Nanobody mutants against a cytochrome b562 family protein

The target is a bacterial cytochrome b562 family protein: MKKSIIKSHVLLIVGLLLSSSVWATDVDLRQVMRQMRAEFSQAASAQTVQEMQVPVTKLTELVSKAQQGQYPPRRHDVYQEGFAKLLTVLDQLSDELDSGQLEQAKLTLREVDQLRMEYHRRR

The starting nanobody, numbered sequentially like the target, is: QLQLVESGGGLVQAGGSMRLSCAASGTVIILRMGWHRQAPGKQRELVAKITADETKYDDSVKGRFTISRDNTKNTVYLQMNSLKVEDTAVYYCAARPAASLFHEYWGQGTQVTVSS

Modelled complex:
């Protein structure tokens, strides 16, 4: 099996989603994971709802972009499962922040981190 | 700028079915889509919402309504079965883009009227 981080000139991808065992990915997952750790750290240090909203928005955008990527078949389903669950918890977190519930948001943010670590282990 | 276009409302007899559709314009990534409704003299309330992993329903519609989403078209649907007169309301589509997470976008609403 072959795989590469795929940009627009990938020869190993003899098909798209529909055809061959080749894969196109438009996401650098290592960079996404670094950025997620930075945004999580910033969110965890927030002392107000407004402070937490900024990194939570960036986290949500990062995971959403990662979800639209393509990954090796061995990992694709596990990654997609993890991204979908992360997005659902981030949606819950956004509602808590909209409601001014900073303490509940901090608890929900811990769940985001637990999911990230769980799916990191299952890679 | 995200625009939401609803369709599918109208008049239906109690016990009947109706399907609502809502298409989001543009190429933005949308975290959550959903439906809310506002009956005359009442506050707007959540009917159903859908993320990539979960759906959530108001208790009054569980088992009768189904939300679904076609991510390739950024379109959300609400299948409404076993309709009751108390389901009469203006139904609003709602969406949250990932990039502007704390700004809920709304459609203009579509009237659903259930006659006895």
């Amino acid at each position: 099996m072959k795989k590469s981080i795929i940009k627009s000139h990938v020869l190993l991808i003899v098909g798209l989603l529909l055809s061959s065992s080749v894969w196109a990915t438009d996401v650098d997952l290592r960079q996404v994971m670094r950025q997620m750790r930075a945004e999580f750290s910033q969110a965890a240090s927030a002392q107000t709802v407004q402070e937490m909203q900024v990194p939570v928005t960036k986290l949500t955008e990062l995971v959403s972009k990662a979800q639209q990527g393509q990954y090796p078949p061995r990992r694709h389903d596990v990654y997609q499962e993890g991204f979908a669950k992360l997005l659902t918890v981030l949606d819950q977190l956004s509602d808590e922040l909209d409601s001014g519930q900073l303490e509940q948001a901090k608890l929900t943010l811990r769940e985001v981190d637990q999911l990230r670590m769980e799916y990191h282990r299952r890679r | 700028q995200l625009q939401l276009v609803e369709s599918g409302g109208g008049l239906v007899q109690a016990g009947g079915s109706m399907r609502l559709s809502c298409a989001a314009s543009g190429t933005v990534i949308i975290l959550r889509m959903g439906w809310h409704r506002q009956a005359p003299g009442k506050q707007r309330e959540l009917v159903a919402k859908i993320t990539a992993d979960e759906t959530k329903y108001d208790d009054s519609v569980k088992g009768r309504f189904t939300i679904s989403r076609d991510n390739t078209k950024n379109t959300v649907y609400l299948q409404m079965n076993s309709l009751k007169v108390e389901d009469t309301a203006v139904y609003y589509c709602a969406a949250r883009p990932a990039a502007s997470l704390f700004h809920e976008y709304w459609g203009q609403g579509t009237q659903v009227t259930v006659s006895s």

Every structure and every effect on binding described here is computed rather than measured.

1. Does E54S send predicted binding up, send it down, or leave it flat? Up, and the edit is carried forward. In the binder's CDR2, glutamate and serine both rest against target T88, so the contacts alone do not explain the gain. Removing a negative charge near an acidic stretch of helix may help.

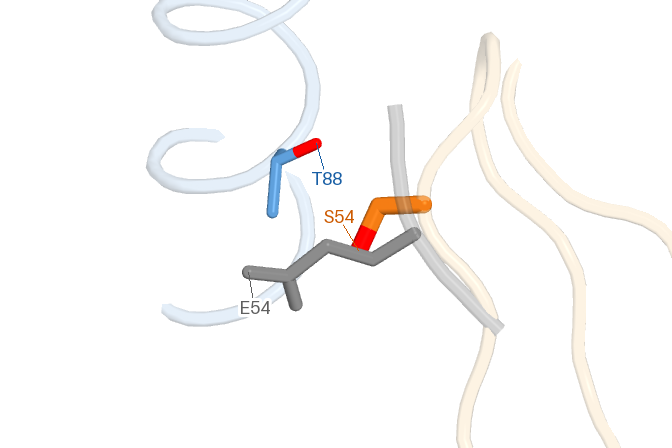
E54S beside target T88, with the old side chain gray, the new one orange and target residues blue. Dashes in these pictures mark polar contacts in a single prediction; the text counts only contacts that most of the models share.

2. Is the T51V mutant a worse binder than the best design so far? No, it is predicted to bind better, and V51 is kept. This CDR2 threonine touches and hydrogen-bonds to target D91. Valine gives up the bond but packs against both D91 and L87, suggesting that a compact nonpolar contact is worth more here than a hydroxyl.

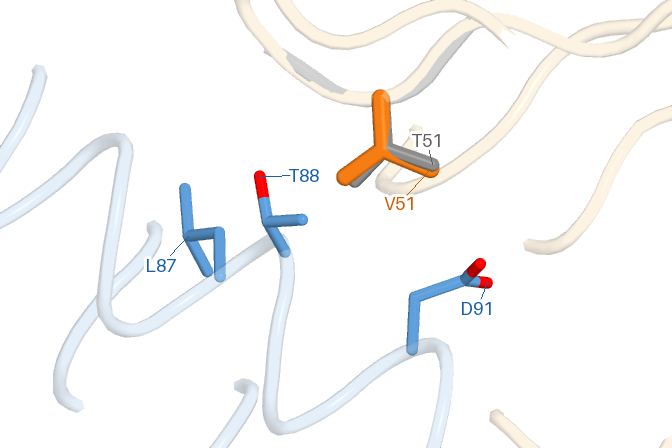
T51V with target L87, T88 and D91.

3. Does R96K raise predicted binding? It doesn't; binding is flat, and R96 stays. The CDR3 arginine forms a salt bridge with target D98, whereas lysine pairs with D91 and D95 and hydrogen-bonds to S94. Either positive side chain can apparently find a partner along this acidic helix.

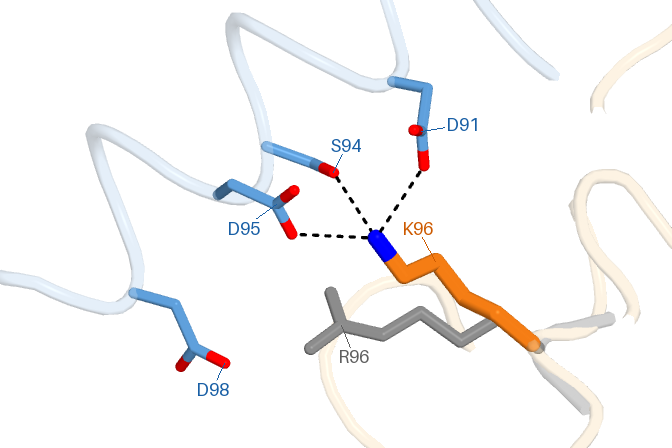
R96K with target D91, S94, D95 and D98.

4. Will H103P let the binder engage the target more strongly? No, less strongly in the prediction, so H103 stays. This CDR3 histidine has no lasting target contact, and proline only grazes target D98. However, binder L101 loses its packing against target V56, T57 and T60, perhaps because proline's constrained backbone reshapes the loop.

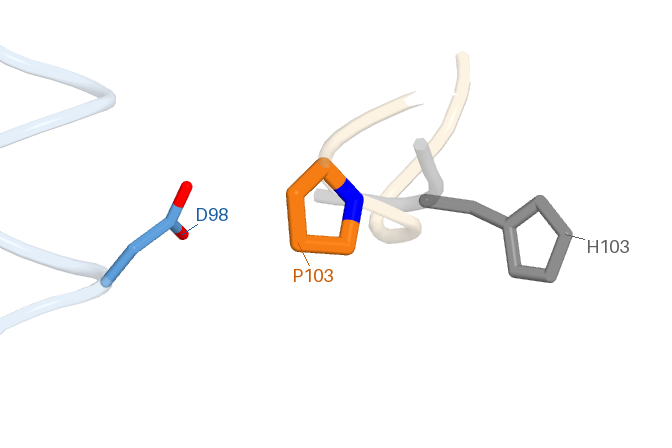
H103P with target D98.

5. Up, down, or flat: how does S54R affect predicted binding? Flat, and S54 remains. Serine sits against target T88, while arginine merely brushes E81, A84, K85 and T88. The long side chain seems to find no firm partner for its charge.

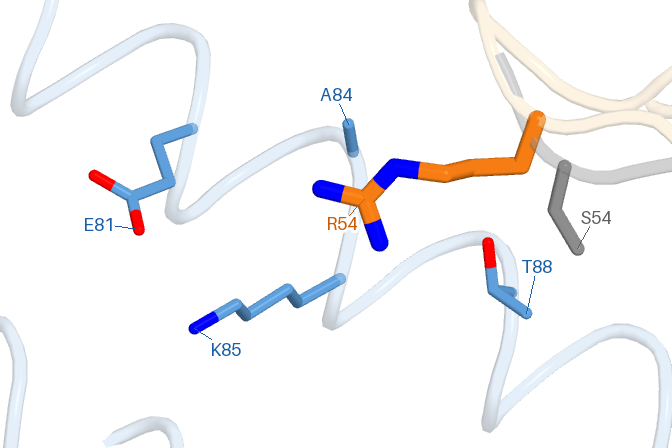
S54R with target E81, A84, K85 and T88.

6. Does the L31Y mutant bind worse than the best design so far? Yes, it is predicted to bind worse and is set aside. In CDR1, tyrosine retains leucine's contacts with target T60, L87 and D91 and adds hydrogen bonds to the backbone of L87 and D91. Accommodating its bulk may cost more than those bonds return.

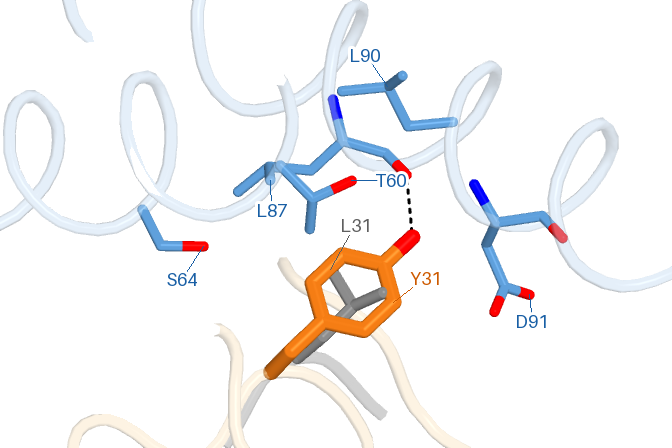
L31Y with target T60, S64, L87, L90 and D91.

7. Does V51R raise predicted binding? It doesn't; it lowers it sharply, and V51 stays. Valine lies against target L87 and D91, but the arginine mutant cannot be placed reliably on the target, so its contacts are unknown. A long side chain may simply not fit, even with an aspartate nearby.

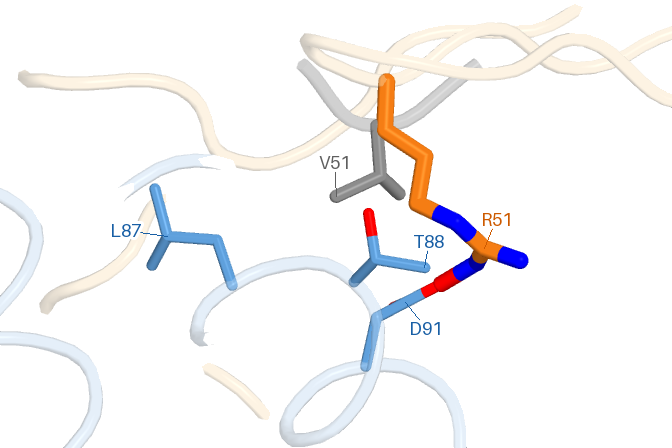
V51R with target L87, T88 and D91.

8. Will V51W make the binder hold the target more strongly? No, it is expected to hold far less strongly, and the edit is dropped. Tryptophan still touches target D91, reaches L90 and hydrogen-bonds to the L87 backbone. Meanwhile, binder L31, A52 and S54 lose their respective contacts with target D91, A84 and T88. The large ring probably pushes its neighbours off the helix.

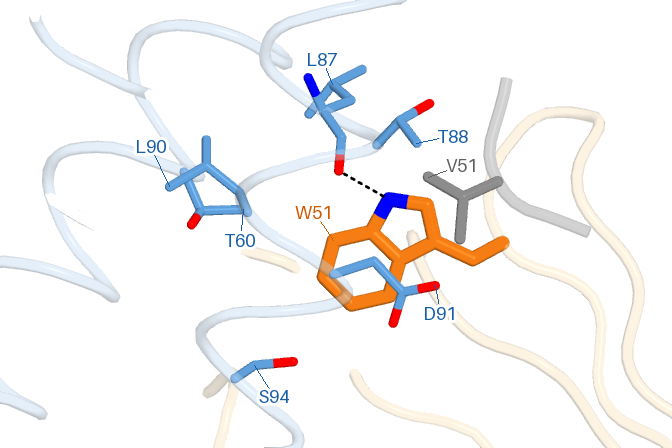
V51W with target T60, L87, T88, L90, D91 and S94.

9. With R96Y, is computed binding up, down, or flat? Far down, so R96 is retained. The salt bridge to target D98 disappears, and tyrosine finds no stable contact to replace it. Since lysine is tolerated here, positive charge is probably what matters.

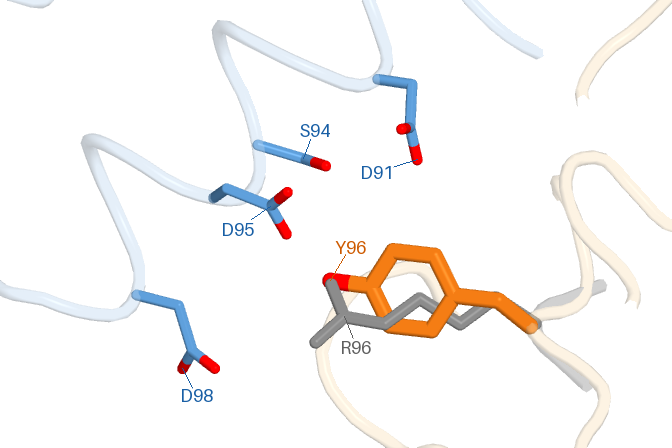
R96Y with target D91, S94, D95 and D98.

10. Is the nanobody a worse binder after F102Y? No, it is predicted to bind about the same, and F102 stays. Both CDR3 rings contact target Q53 and S94, but tyrosine leans on D98 in place of L97. Binder R96 also shifts its salt bridge from target D98 to D91 and hydrogen-bonds to that residue's backbone. The exchanges appear to balance.

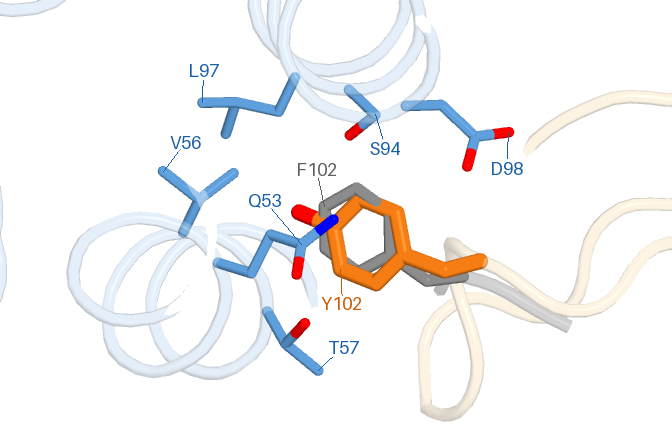
F102Y with target Q53, V56, T57, S94, L97 and D98.

11. Does A99R increase modelled binding? It doesn't; binding is level, and A99 remains. This CDR3 alanine only skims target T57 and E61. Arginine packs against E61 without forming a salt bridge, which may be why the opposite charges bring no clear benefit.

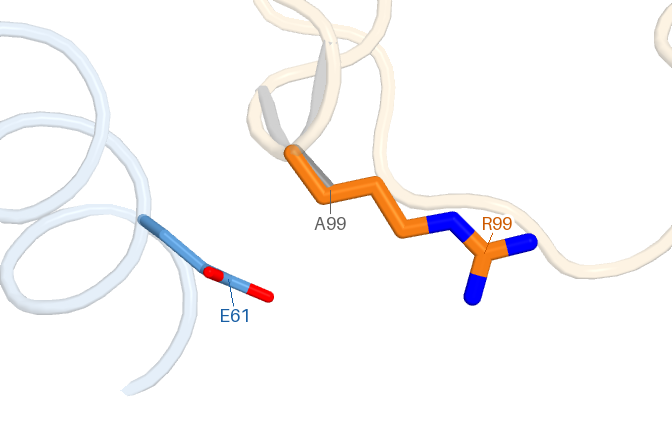
A99R with target E61.

12. Will L31K let the binder engage more strongly? No, far less strongly by prediction, and it is discarded. Lysine keeps the contact with target T60 and forms a salt bridge with D91, but loses leucine's packing against L87 and D91. Binder I29 also parts from target K65. A charge pair seems a poor substitute for close packing here.

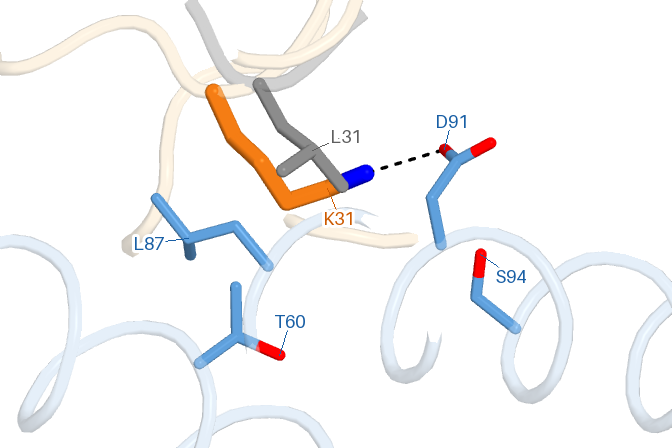
L31K with target T60, L87, D91 and S94.

13. Up, down, or flat: what does S54M do to predicted binding? Flat, so S54 stays. Methionine rests on target T88 just as serine does. With serine, arginine and methionine faring alike, the earlier gain at this position more likely reflects removing glutamate than shortening the side chain.

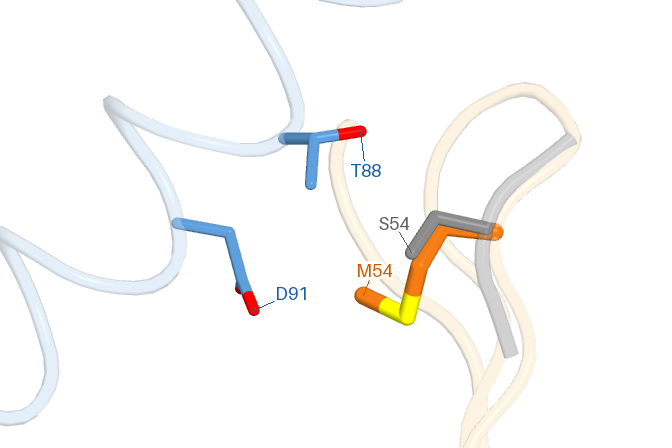
S54M with target T88 and D91.

14. Is the A98S mutant a worse binder than the best design so far? No, its computed binding is about the same, and A98 is kept. In CDR3, serine preserves alanine's contact with target T60 and adds a hydrogen bond to S64. That bond may only repay the cost of taking the hydroxyls away from water.

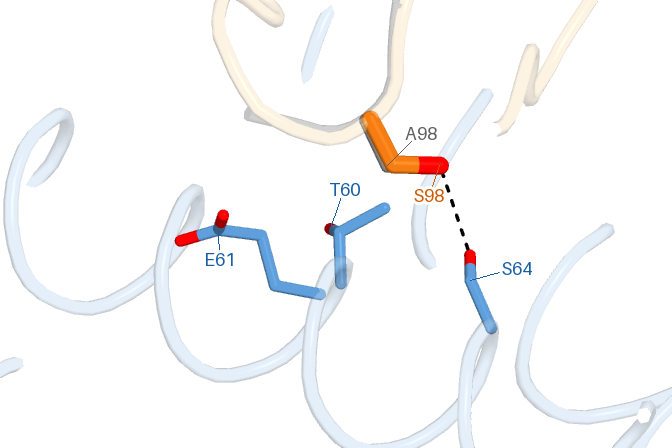
A98S with target T60, E61 and S64, the old binder laid onto the new pose.

15. Does L31H raise predicted binding? It does, and H31 joins V51 and S54 in the best design so far. Histidine maintains leucine's packing against target T60, L87 and D91 while adding a hydrogen bond to D91. Its compact ring plausibly supplies a polar partner without tyrosine's bulk or lysine's loss of packing.

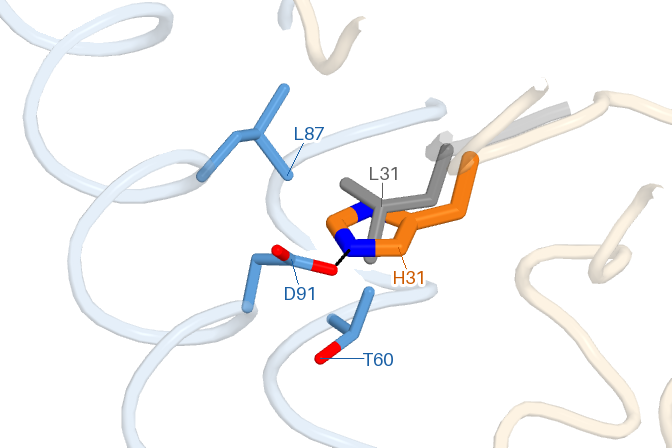
L31H with target T60, L87 and D91.

16. Will P97V help the binder grip the target more strongly? No, about as strongly in the prediction, so P97 stays. Neither residue makes a persistent target contact from this CDR3 position, and the loop does not seem to depend on proline's rigidity here.

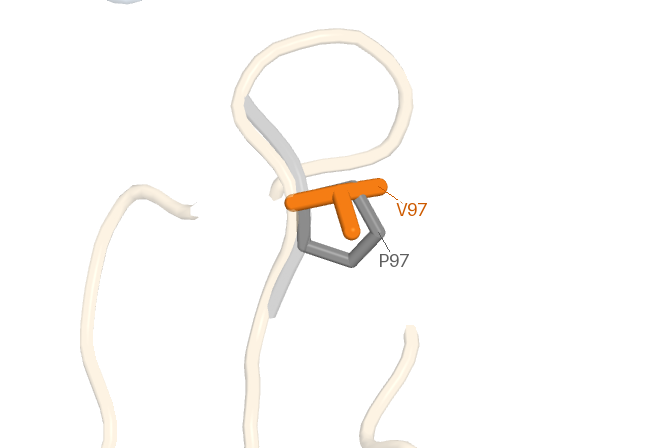
P97V, with no target residue close enough to be drawn.

17. After V51I, is modelled binding up, down, or flat? Flat, and V51 remains. Isoleucine touches target L87 and D91, as valine does. The site apparently accepts one more carbon on a branched nonpolar side chain, though not the bulk of arginine or tryptophan.

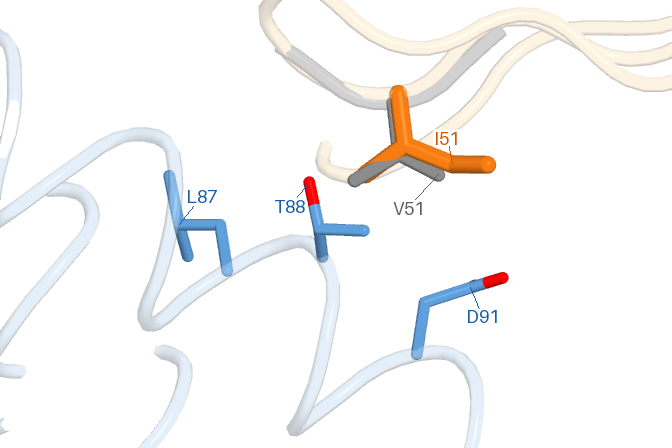
V51I with target L87, T88 and D91.

18. Does the R32K mutant bind worse than the best design so far? No, it is expected to bind about equally, and R32 stays. In CDR1, lysine reproduces arginine's salt bridges with target D91 and D95 and also packs against D91. Their shared charge seems to count for more than their different shapes.

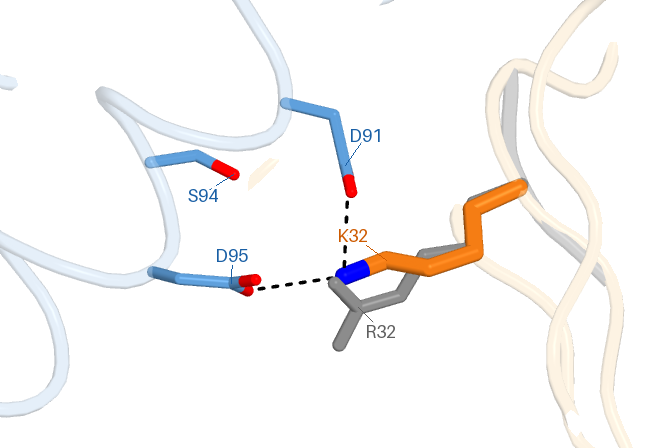
R32K with target D91, S94 and D95.

The best design overall carries E54S, T51V and L31H, has a confidently modelled interface, and is predicted to bind far better than the start: QLQLVESGGGLVQAGGSMRLSCAASGTVIIHRMGWHRQAPGKQRELVAKIVADSTKYDDSVKGRFTISRDNTKNTVYLQMNSLKVEDTAVYYCAARPAASLFHEYWGQGTQVTVSS

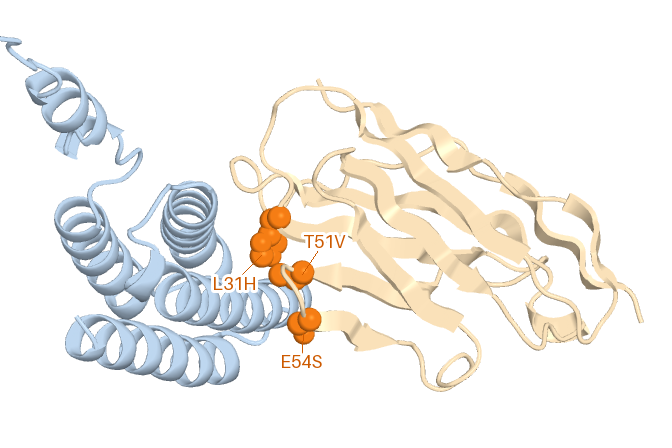
The final complex, with the target pale blue, the binder pale orange and side chains that differ from the start as orange spheres.

The predictions favor a binder that meets the target's acidic helix with positive charge and packs closely beside it. Binder R32 and K49 pair with target D91 and D95, and binder R96 pairs with target D98. Lysine serves about as well at 32 or 96. Against target L87 and D91, the preferred binder residues are histidine at 31, which both packs and hydrogen-bonds, and valine or isoleucine at 51. At binder position 54, serine is favored over glutamate, with arginine and methionine comparable to serine.

In CDR3, nonpolar L101 covers target V56, T57, T60 and S94, while aromatic F102 meets target Q53, V56, S94, L97 and D98, and tyrosine is tolerated in its place. Binder I29 adds packing against target S64, K65 and Q68. Binder I29, K49 and L101 are never edited, so their roles rest on modelled contacts alone.

The predictions argue against arginine or tryptophan at 51, lysine or tyrosine at 31, tyrosine in place of the charge at 96, and proline at 103. An extra hydrogen bond or salt bridge does not guarantee stronger predicted binding, least of all when neighbouring residues lose their packing.